The binder covers one face of a helix in an RNA-binding S4 domain-containing protein from Bacteroidota. That face is hydrophobic in the middle, with charged side chains along its edges and at either end.

Target: MRIDKYLWCVRLFKTRSLASNEVKNERVLIDDEPVKASRELKPGDEFTVKYHGYSRSFKVLDIPKSRVGAKLVPDLLEETTPADEIDKQEFLRMARSLQRDRGTGRPTKRERRDLDRLRGES

Starting binder, 72 residues: SEPELKKLLRLAKRIVESMRENISKFSVEYLEKEYREMRSYLVDIFEDNEKYKETYLQVLRDFQEVIEKAAQ

Modelled complex:
């Protein structure tokens, strides 16, 4: 099965087009090298997907006939992401959420301090 | 919230310790990029937080020590 189809079948991407684009943009690696979207996968193959600021690593357990439901994905795909990358993913998710909350409408203490500095009050 | 701030610092500490334990896996350039990214988040989130100021600064100092060790 082509890697771009496989990525969609195992629900790593919501659409076949998204999966193909991520491969075309060199965000899917085998042996630290970008792959072509037509790269054939087999059980035992390992690959890495690059996200914004972190990566996820996987091992192919089996090749499905078509896109599967979420409950079946563990039979097809094993996540092998190192624990440090998992912690990084969680750190980035929390940090970005905390920044969004500060930016959602009320000035933070930093924003007030910056305003005071511009007016010469410090 | 304070529980989220504490959890964020715990994750930052774990990330730094994992890099220290696996220092041979990382280039100095990679570690410096990761340090700047973590510093940017921690400074922004904790800028006006005197309760956690020393804690997050210690995390960043620990990260700098990992980078210094990797550069040897």
């Amino acid at each position: 099965m082509r890697i771009d189809k496989y990525l969609w079948c195992v629900r790593l991407f919501k659409t076949r087009s998204l999966a193909s684009n991520e491969v075309k943009n060199e965000r899917v690696l085998i042996d630290d090298e970008p792959v072509k979207a037509s790269r054939e996968l087999k059980p035992g193959d390992e690959f890495t997907v690059k996200y914004h600021g972190y990566s996820r690593s996987f091992k192919v357990l089996d090749i499905p006939k078509s896109r599967v439901g979420a409950k079946l994905v563990p039979d097809l795909l094993e996540e092998t992401t190192p624990a440090d990358e998992i912690d990084k993913q969680e750190f980035l998710r929390m940090a970005r959420s905390l920044q969004r909350d500060r930016g959602t409408g009320r000035p933070t203490k930093r924003e007030r301090r910056d305003l005071d500095r511009l007016r010469g009050e410090s | 919230s304070e529980p989220e701030l504490k959890k964020l610092l715990r994750l930052a500490k774990r990330i730094v310790e994992s890099m220290r334990e696996n220092i041979s896996k990382f280039s100095v350039e990679y570690l410096e990029k990761e340090y700047r990214e973590m510093r940017s988040y921690l400074v922004d989130i904790f800028e006006d937080n005197e309760k956690y100021k020393e804690t997050y600064l210690q995390v960043l100092r620990d990260f700098q020590e990992v980078i210094e060790k990797a550069a040897q």

The binder's first two helices lie over target F91, L92, M94, A95 and L98, while binder K7, R14 and E34 form salt bridges with target E90, D87 and K88, respectively. Each round is compared with the parent, the best design so far. All structures and binding effects here come from computation, and none is measured.

## Round 1: Y41K, E47Y

Predicted binding after Y41K and E47Y is essentially unchanged. On binder helix 2, Y41 lies against target F91, L92, A95, R96 and Q99 and hydrogen-bonds to R96; lysine keeps only L92 and A95. Y47, in the following loop, merely grazes the target. The binder shifts and its D48 pairs with target R102, which may offset the losses.

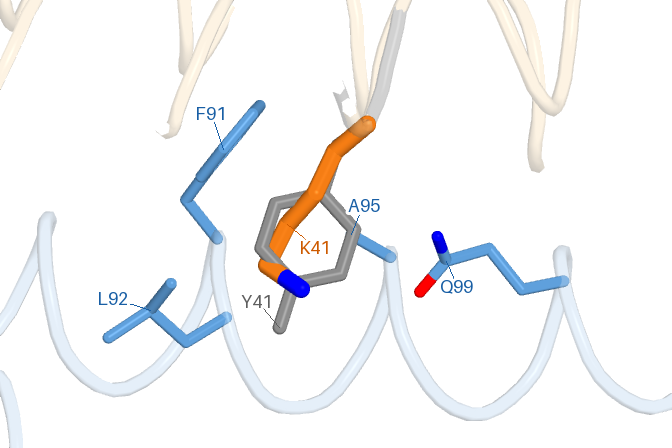
Y41K near target F91, L92, A95 and Q99, with the old side chain gray, the new one orange and target residues blue. Only one of the repeated predictions is pictured each time, with dashes for its possible hydrogen bonds; a bond that most other predictions lack is treated as absent in the text.

## Round 2: E4K

For E4K, the computed verdict is neutral. Glutamate and lysine both rest against target M94 and L98 from the start of helix 1, so the aliphatic stem they share seems to matter more here than the charge.

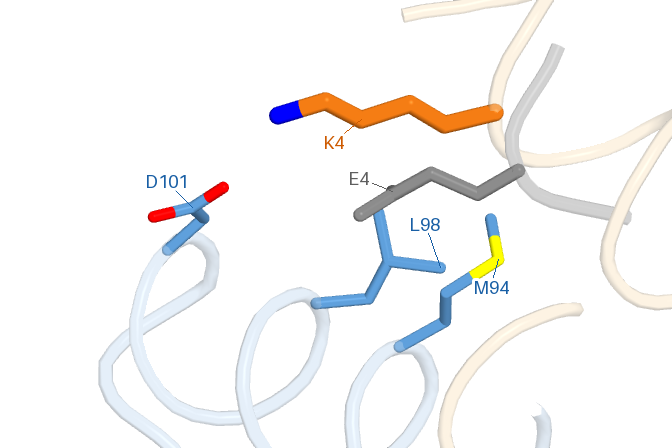
E4K with target M94, L98 and D101.

## Round 3: I45Q, E47D

One would expect the I45Q, E47D variant to bind about as tightly as the parent. On helix 2, glutamine keeps isoleucine's contact with target L98, loses A95 and adds a backbone hydrogen bond to R102. Neither acid at 47 engages the target steadily, but binder D48 pairs with R102. Polar gains plausibly balance the lost packing.

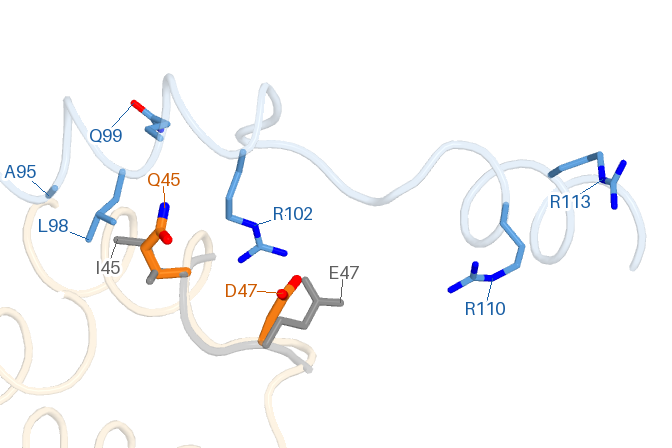
I45Q and E47D with target A95, L98, Q99 and R102.

## Round 4: L8K, A12Y, R14V

With L8K, A12Y and R14V, the binder is predicted to hold far less avidly. In the parent's helix 1, L8 sits on target F91, M94 and A95, A12 meets F91, and R14 pairs with D87. The variant cannot be placed reliably. A buried charge, an oversized ring and a lost salt bridge are all suspects, and this round cannot separate them.

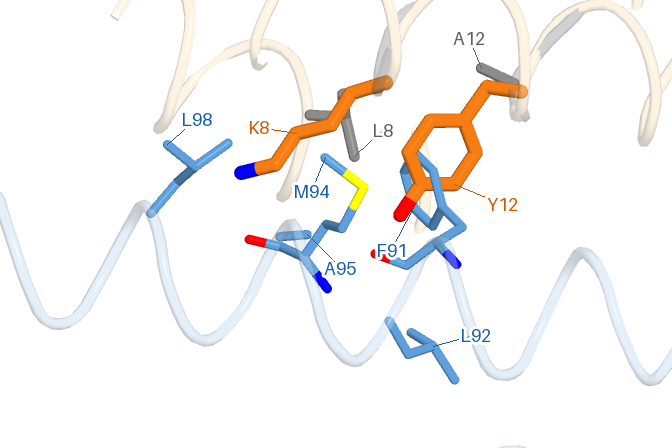
L8K and A12Y laid onto the parent's pose, near target F91, M94 and A95.

## Round 5: Y41I

The Y41I variant's modelled grip is about the same as before. The binder shifts, and isoleucine touches only target F91, giving up the tyrosine's wider packing and its hydrogen bond to R96. Those contacts appear more dispensable than they look.

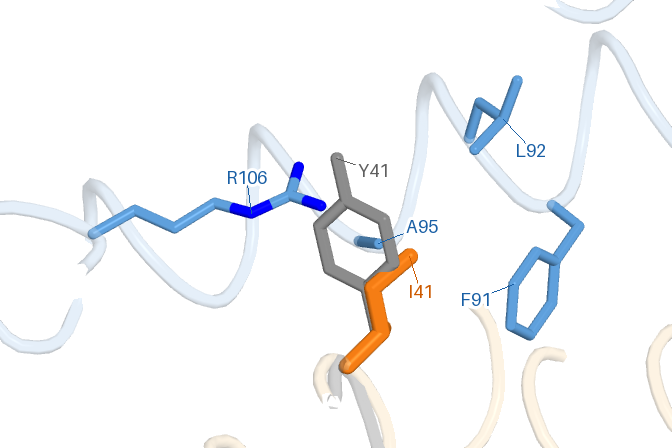
Y41I with target F91, L92 and A95, the old binder laid onto the new pose.

## Round 6: D44Q

D44Q is likely neutral for binding. Near the end of helix 2, glutamine retains aspartate's hydrogen bond to target Q99 and also packs against it, but the backbone hydrogen bond to R102 goes, as does binder I15's contact with K88. A polar partner for Q99 may suffice, charged or not.

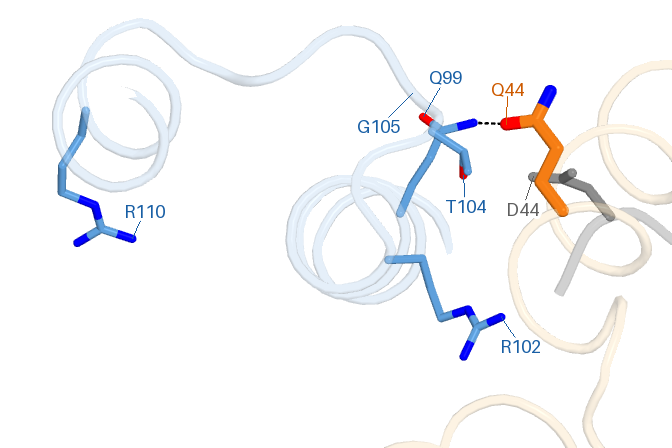
D44Q with target Q99 and R102.

## Round 7: S18A, Y41I

After S18A and Y41I, computed binding stays about level. Residue 18 on helix 1 only brushes target D84, whether serine or alanine, and I41 again touches F91 alone. The starting design remains the parent.

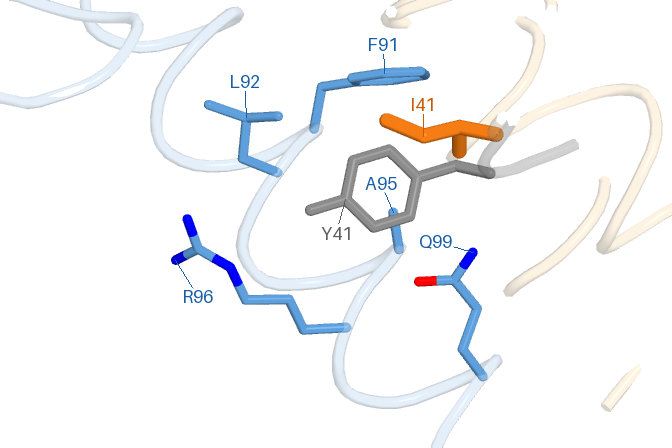
Y41I with target F91, L92, A95, R96 and Q99.

## Round 8: F26H, E37M

Taken together, F26H and E37M are predicted to be favorable. Residue 26, in the loop between the helices, has no lasting target contact in either form. On helix 2, E37 scarcely reaches target L92, whereas methionine settles against both L92 and the loop residue G53. A nonpolar chain on a nonpolar patch is the likelier explanation, though it is not tested alone. Both substitutions pass into the new parent.

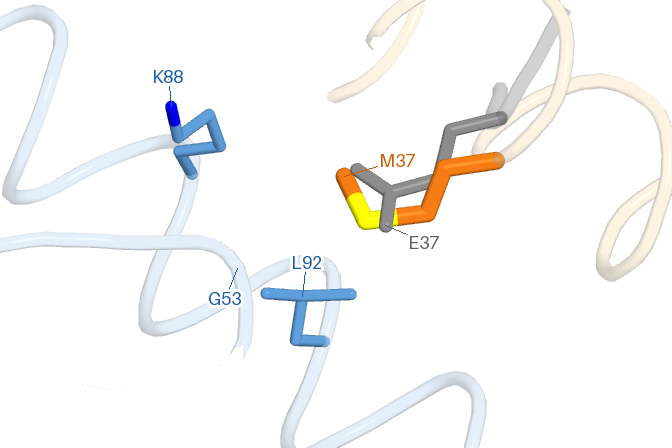
E37M with target G53, K88 and L92.

## Round 9: I23V

The I23V variant would be expected to bind much as the parent does. Neither side chain at this loop position holds on to the target. The binder shifts and its K7 loses the salt bridge to target E90, apparently at little cost.

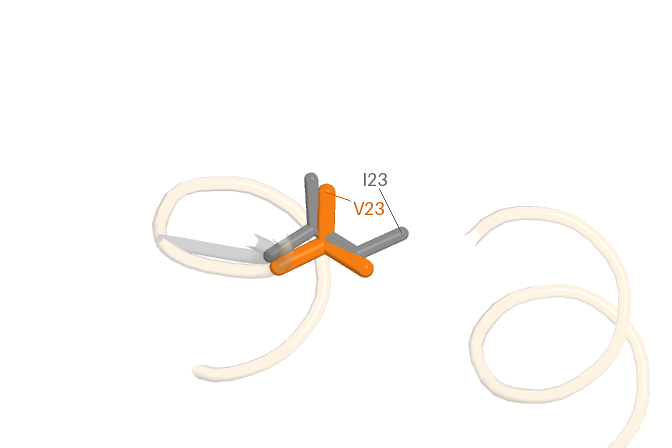
I23V, with the old binder laid onto the new pose and no target residue close enough to draw.

## Round 10: A12I, Y30W

With A12I and Y30W, the modelled binder holds about as avidly as before. Isoleucine meets target F91 as alanine does, so there seems to be some room at 12. On helix 2, tryptophan lacks the Y30 hydroxyl, and a hydrogen bond to target K88 dwindles to a glancing contact. Neither substitution is kept.

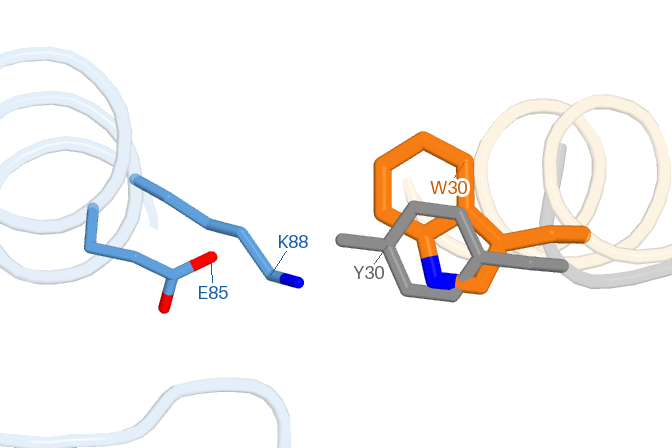
Y30W with target E85 and K88.

## Round 11: E34Y

The E34Y variant's predicted grip is tighter than before. On helix 2, a salt bridge to target K88 gives way to a ring that packs against K88 and L118. Binder Y30, K33 and M37 also reach target L118, R117 and L115, respectively, while Y41 lets go of L92 and its hydrogen bond to R96. The broader packing seems to outweigh the ion pair, and this variant becomes the parent.

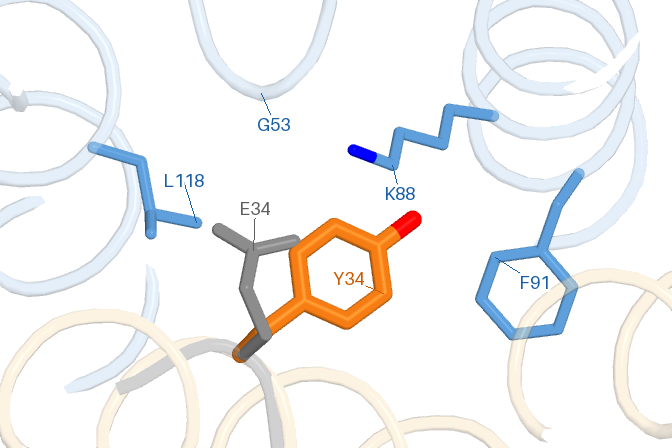
E34Y with target G53, K88, F91 and L118, the old binder laid onto the new pose.

## Round 12: E4K, K33R, Y34E

Together, E4K, K33R and Y34E are likely detrimental to binding. The binder shifts, and K4 keeps target L98 but not M94. On helix 2, R33 loses the lysine's contacts with R117 and L118, while E34 regains the K88 salt bridge but leaves L118. Binder Y30 and M37 also withdraw from that region. Reversing the previous gain is the simplest explanation, though the other substitutions may contribute.

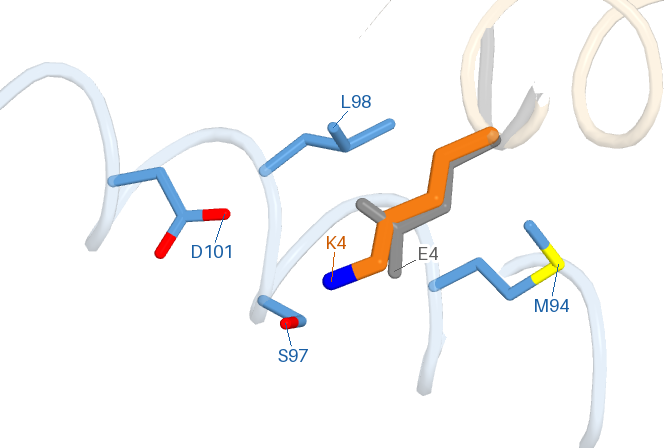
E4K with target M94, L98 and D101, the old binder laid onto the new pose.

## Round 13: S18A

Binding after S18A is computed to be largely unaffected. In this parent, S18 hydrogen-bonds to target D84, which alanine cannot do. Binder Y30 and K33 also lose target L118 and R117, so none of these peripheral contacts looks essential.

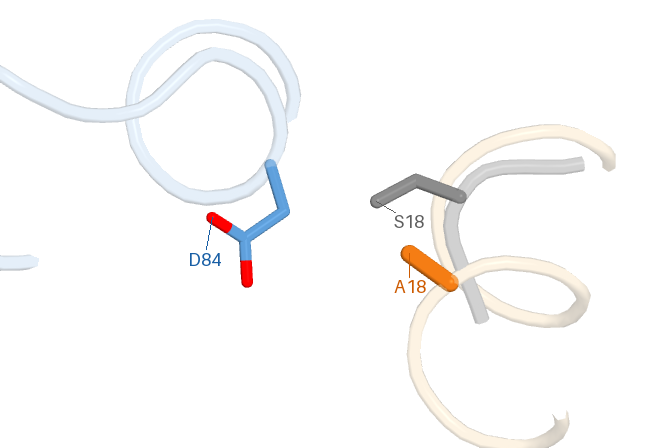
S18A with target D84.

## Round 14: E4K, M37F, Y41F

For E4K, M37F and Y41F, the predicted verdict is favorable. K4 still lies on target M94 and L98, and a like-charge approach to D101 becomes a salt bridge. F37 covers L92 and G53, where methionine touches L92 and L115. F41 keeps F91, A95 and Q99 and trades R96 for L92.

Two rings now flank L92, a plausible source of the gain, but no substitution can claim it alone, and E4K by itself is neutral in round 2. All three enter the new parent.

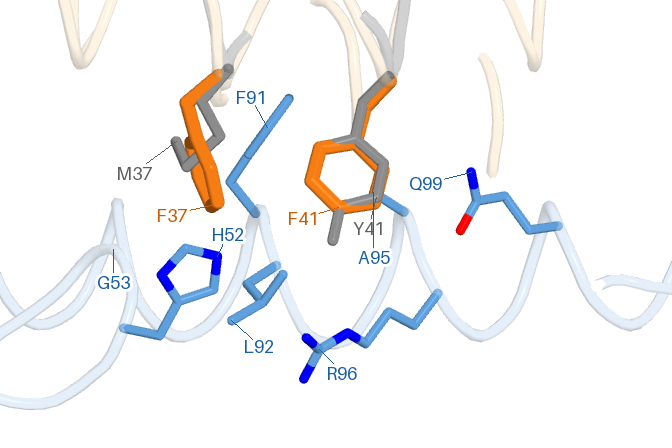
Y41F and M37F with target G53, F91, L92, A95 and Q99, the old binder laid onto the new pose.

## Round 15: H26F, Y34E, F37R

One would expect the H26F, Y34E, F37R variant to bind far more weakly than the parent. F26 loses histidine's faint contact with target K88, and E34 exchanges packing on K88 for a salt bridge. R37 hydrogen-bonds to the G53 backbone but abandons L92, and binder M38 comes off F91. Replacing two neighboring rings with charges probably undermines the packing along helix 2.

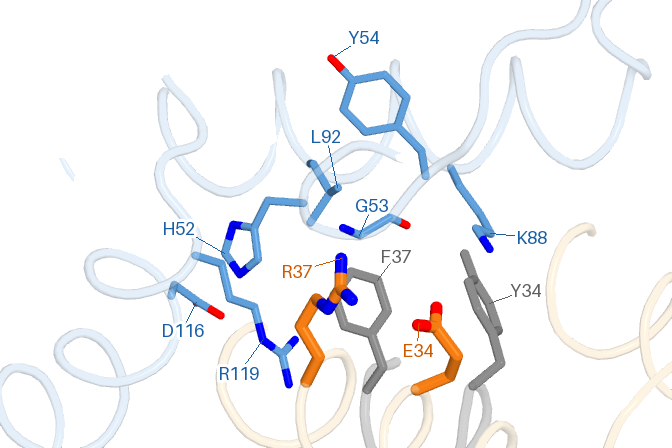
F37R and Y34E with target G53, K88 and L92.

## Round 16: F37R

With F37R alone, the binder is predicted to hold less avidly. The binder shifts, and arginine leaves target G53 and L92 to pack against and hydrogen-bond with H52, bringing its charge close to R96. Lost nonpolar cover and repulsion probably both count. The drop is smaller than in round 15, suggesting that H26F, Y34E or both add to the damage there.

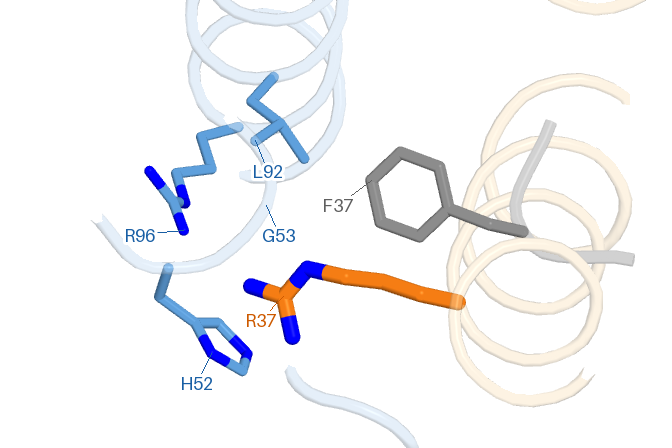
F37R with target H52, G53, L92 and R96.

## Round 17: M38I, D48E

The computed grip of the M38I, D48E variant is about equal to the parent's. On helix 2, isoleucine takes over methionine's place against target F91, consistent with a site that accepts either hydrophobic shape. In the loop, E48 loses aspartate's salt bridge to R102, while binder Y34 picks up G53, perhaps compensating. The parent stands.

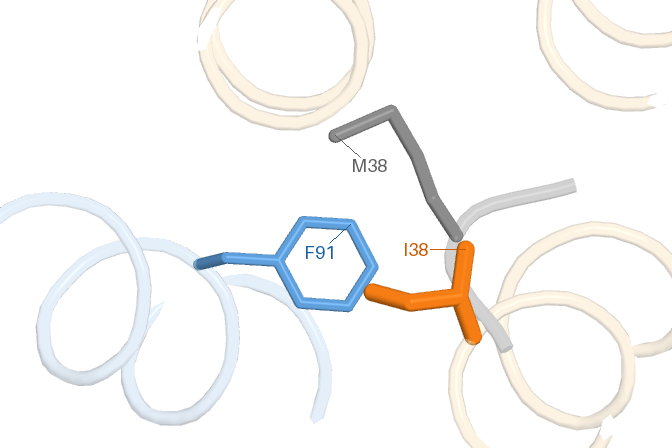
M38I with target F91.

## Round 18: L8R

L8R is likely to be strongly detrimental to binding. Leucine nestles among target F91, M94, A95 and L98, whereas arginine retains only M94 and L98. The binder shifts, its K4 and L5 lose L98, and the salt bridge from K4 to D101 breaks. New hydrogen bonds elsewhere do not make up for this. The site appears to reject a charged side chain, which also fits the L8K variant in round 4.

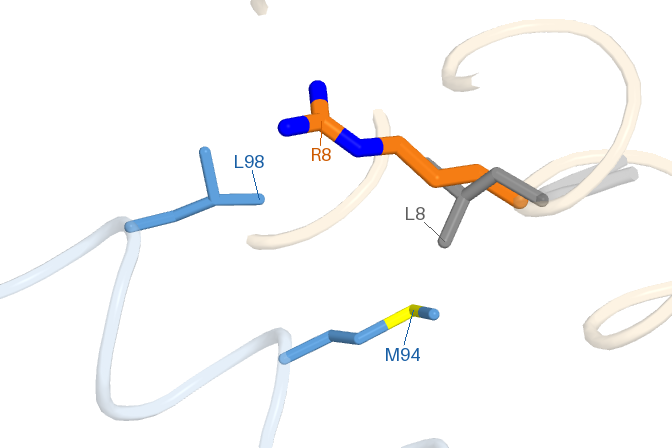
L8R with target M94 and L98, the old binder laid onto the new pose.

## What the target wants

The best design comes from round 14 and carries E4K, F26H, E34Y, E37F and Y41F relative to the start. It is predicted to bind far better than the starting design, with a confidently modelled interface.

Final binder: SEPKLKKLLRLAKRIVESMRENISKHSVEYLEKYYRFMRSFLVDIFEDNEKYKETYLQVLRDFQEVIEKAAQ

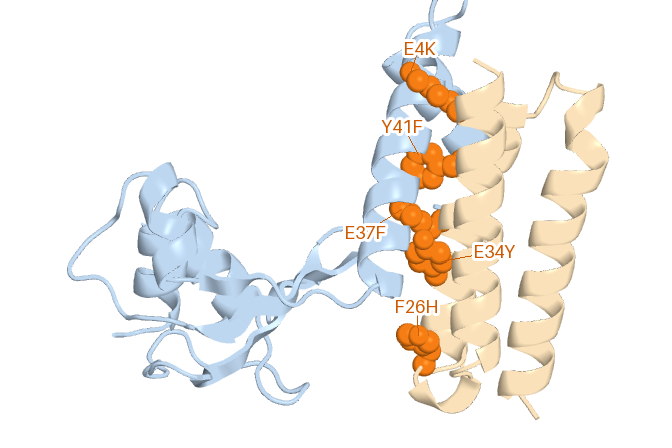
The whole final complex, with the target pale blue, the binder pale orange and side chains that differ from the start as orange spheres.

The predictions favor a hydrophobic core around target F91, formed by binder L8, L11, A12, I15, M38, F41 and L42. Leucine at 8 looks especially important, while 12 and 38 accept isoleucine; 11, 15 and 42 are untested. Along helix 2, they favor tyrosine at 34 against target K88 and a large nonpolar side chain at 37 over L92 and G53. Position 41 is more forgiving than its broad footprint suggests.

Around this core, binder K4, K7 and R14 meet target D101, E90 and D87, D44 meets Q99, and E47 and D48 meet R102. Complementary polar groups suit this rim, but several can be lost with little predicted effect. The things to avoid are a positive charge at 8, arginine at 37, and giving up the ring at 34 to recover a salt bridge.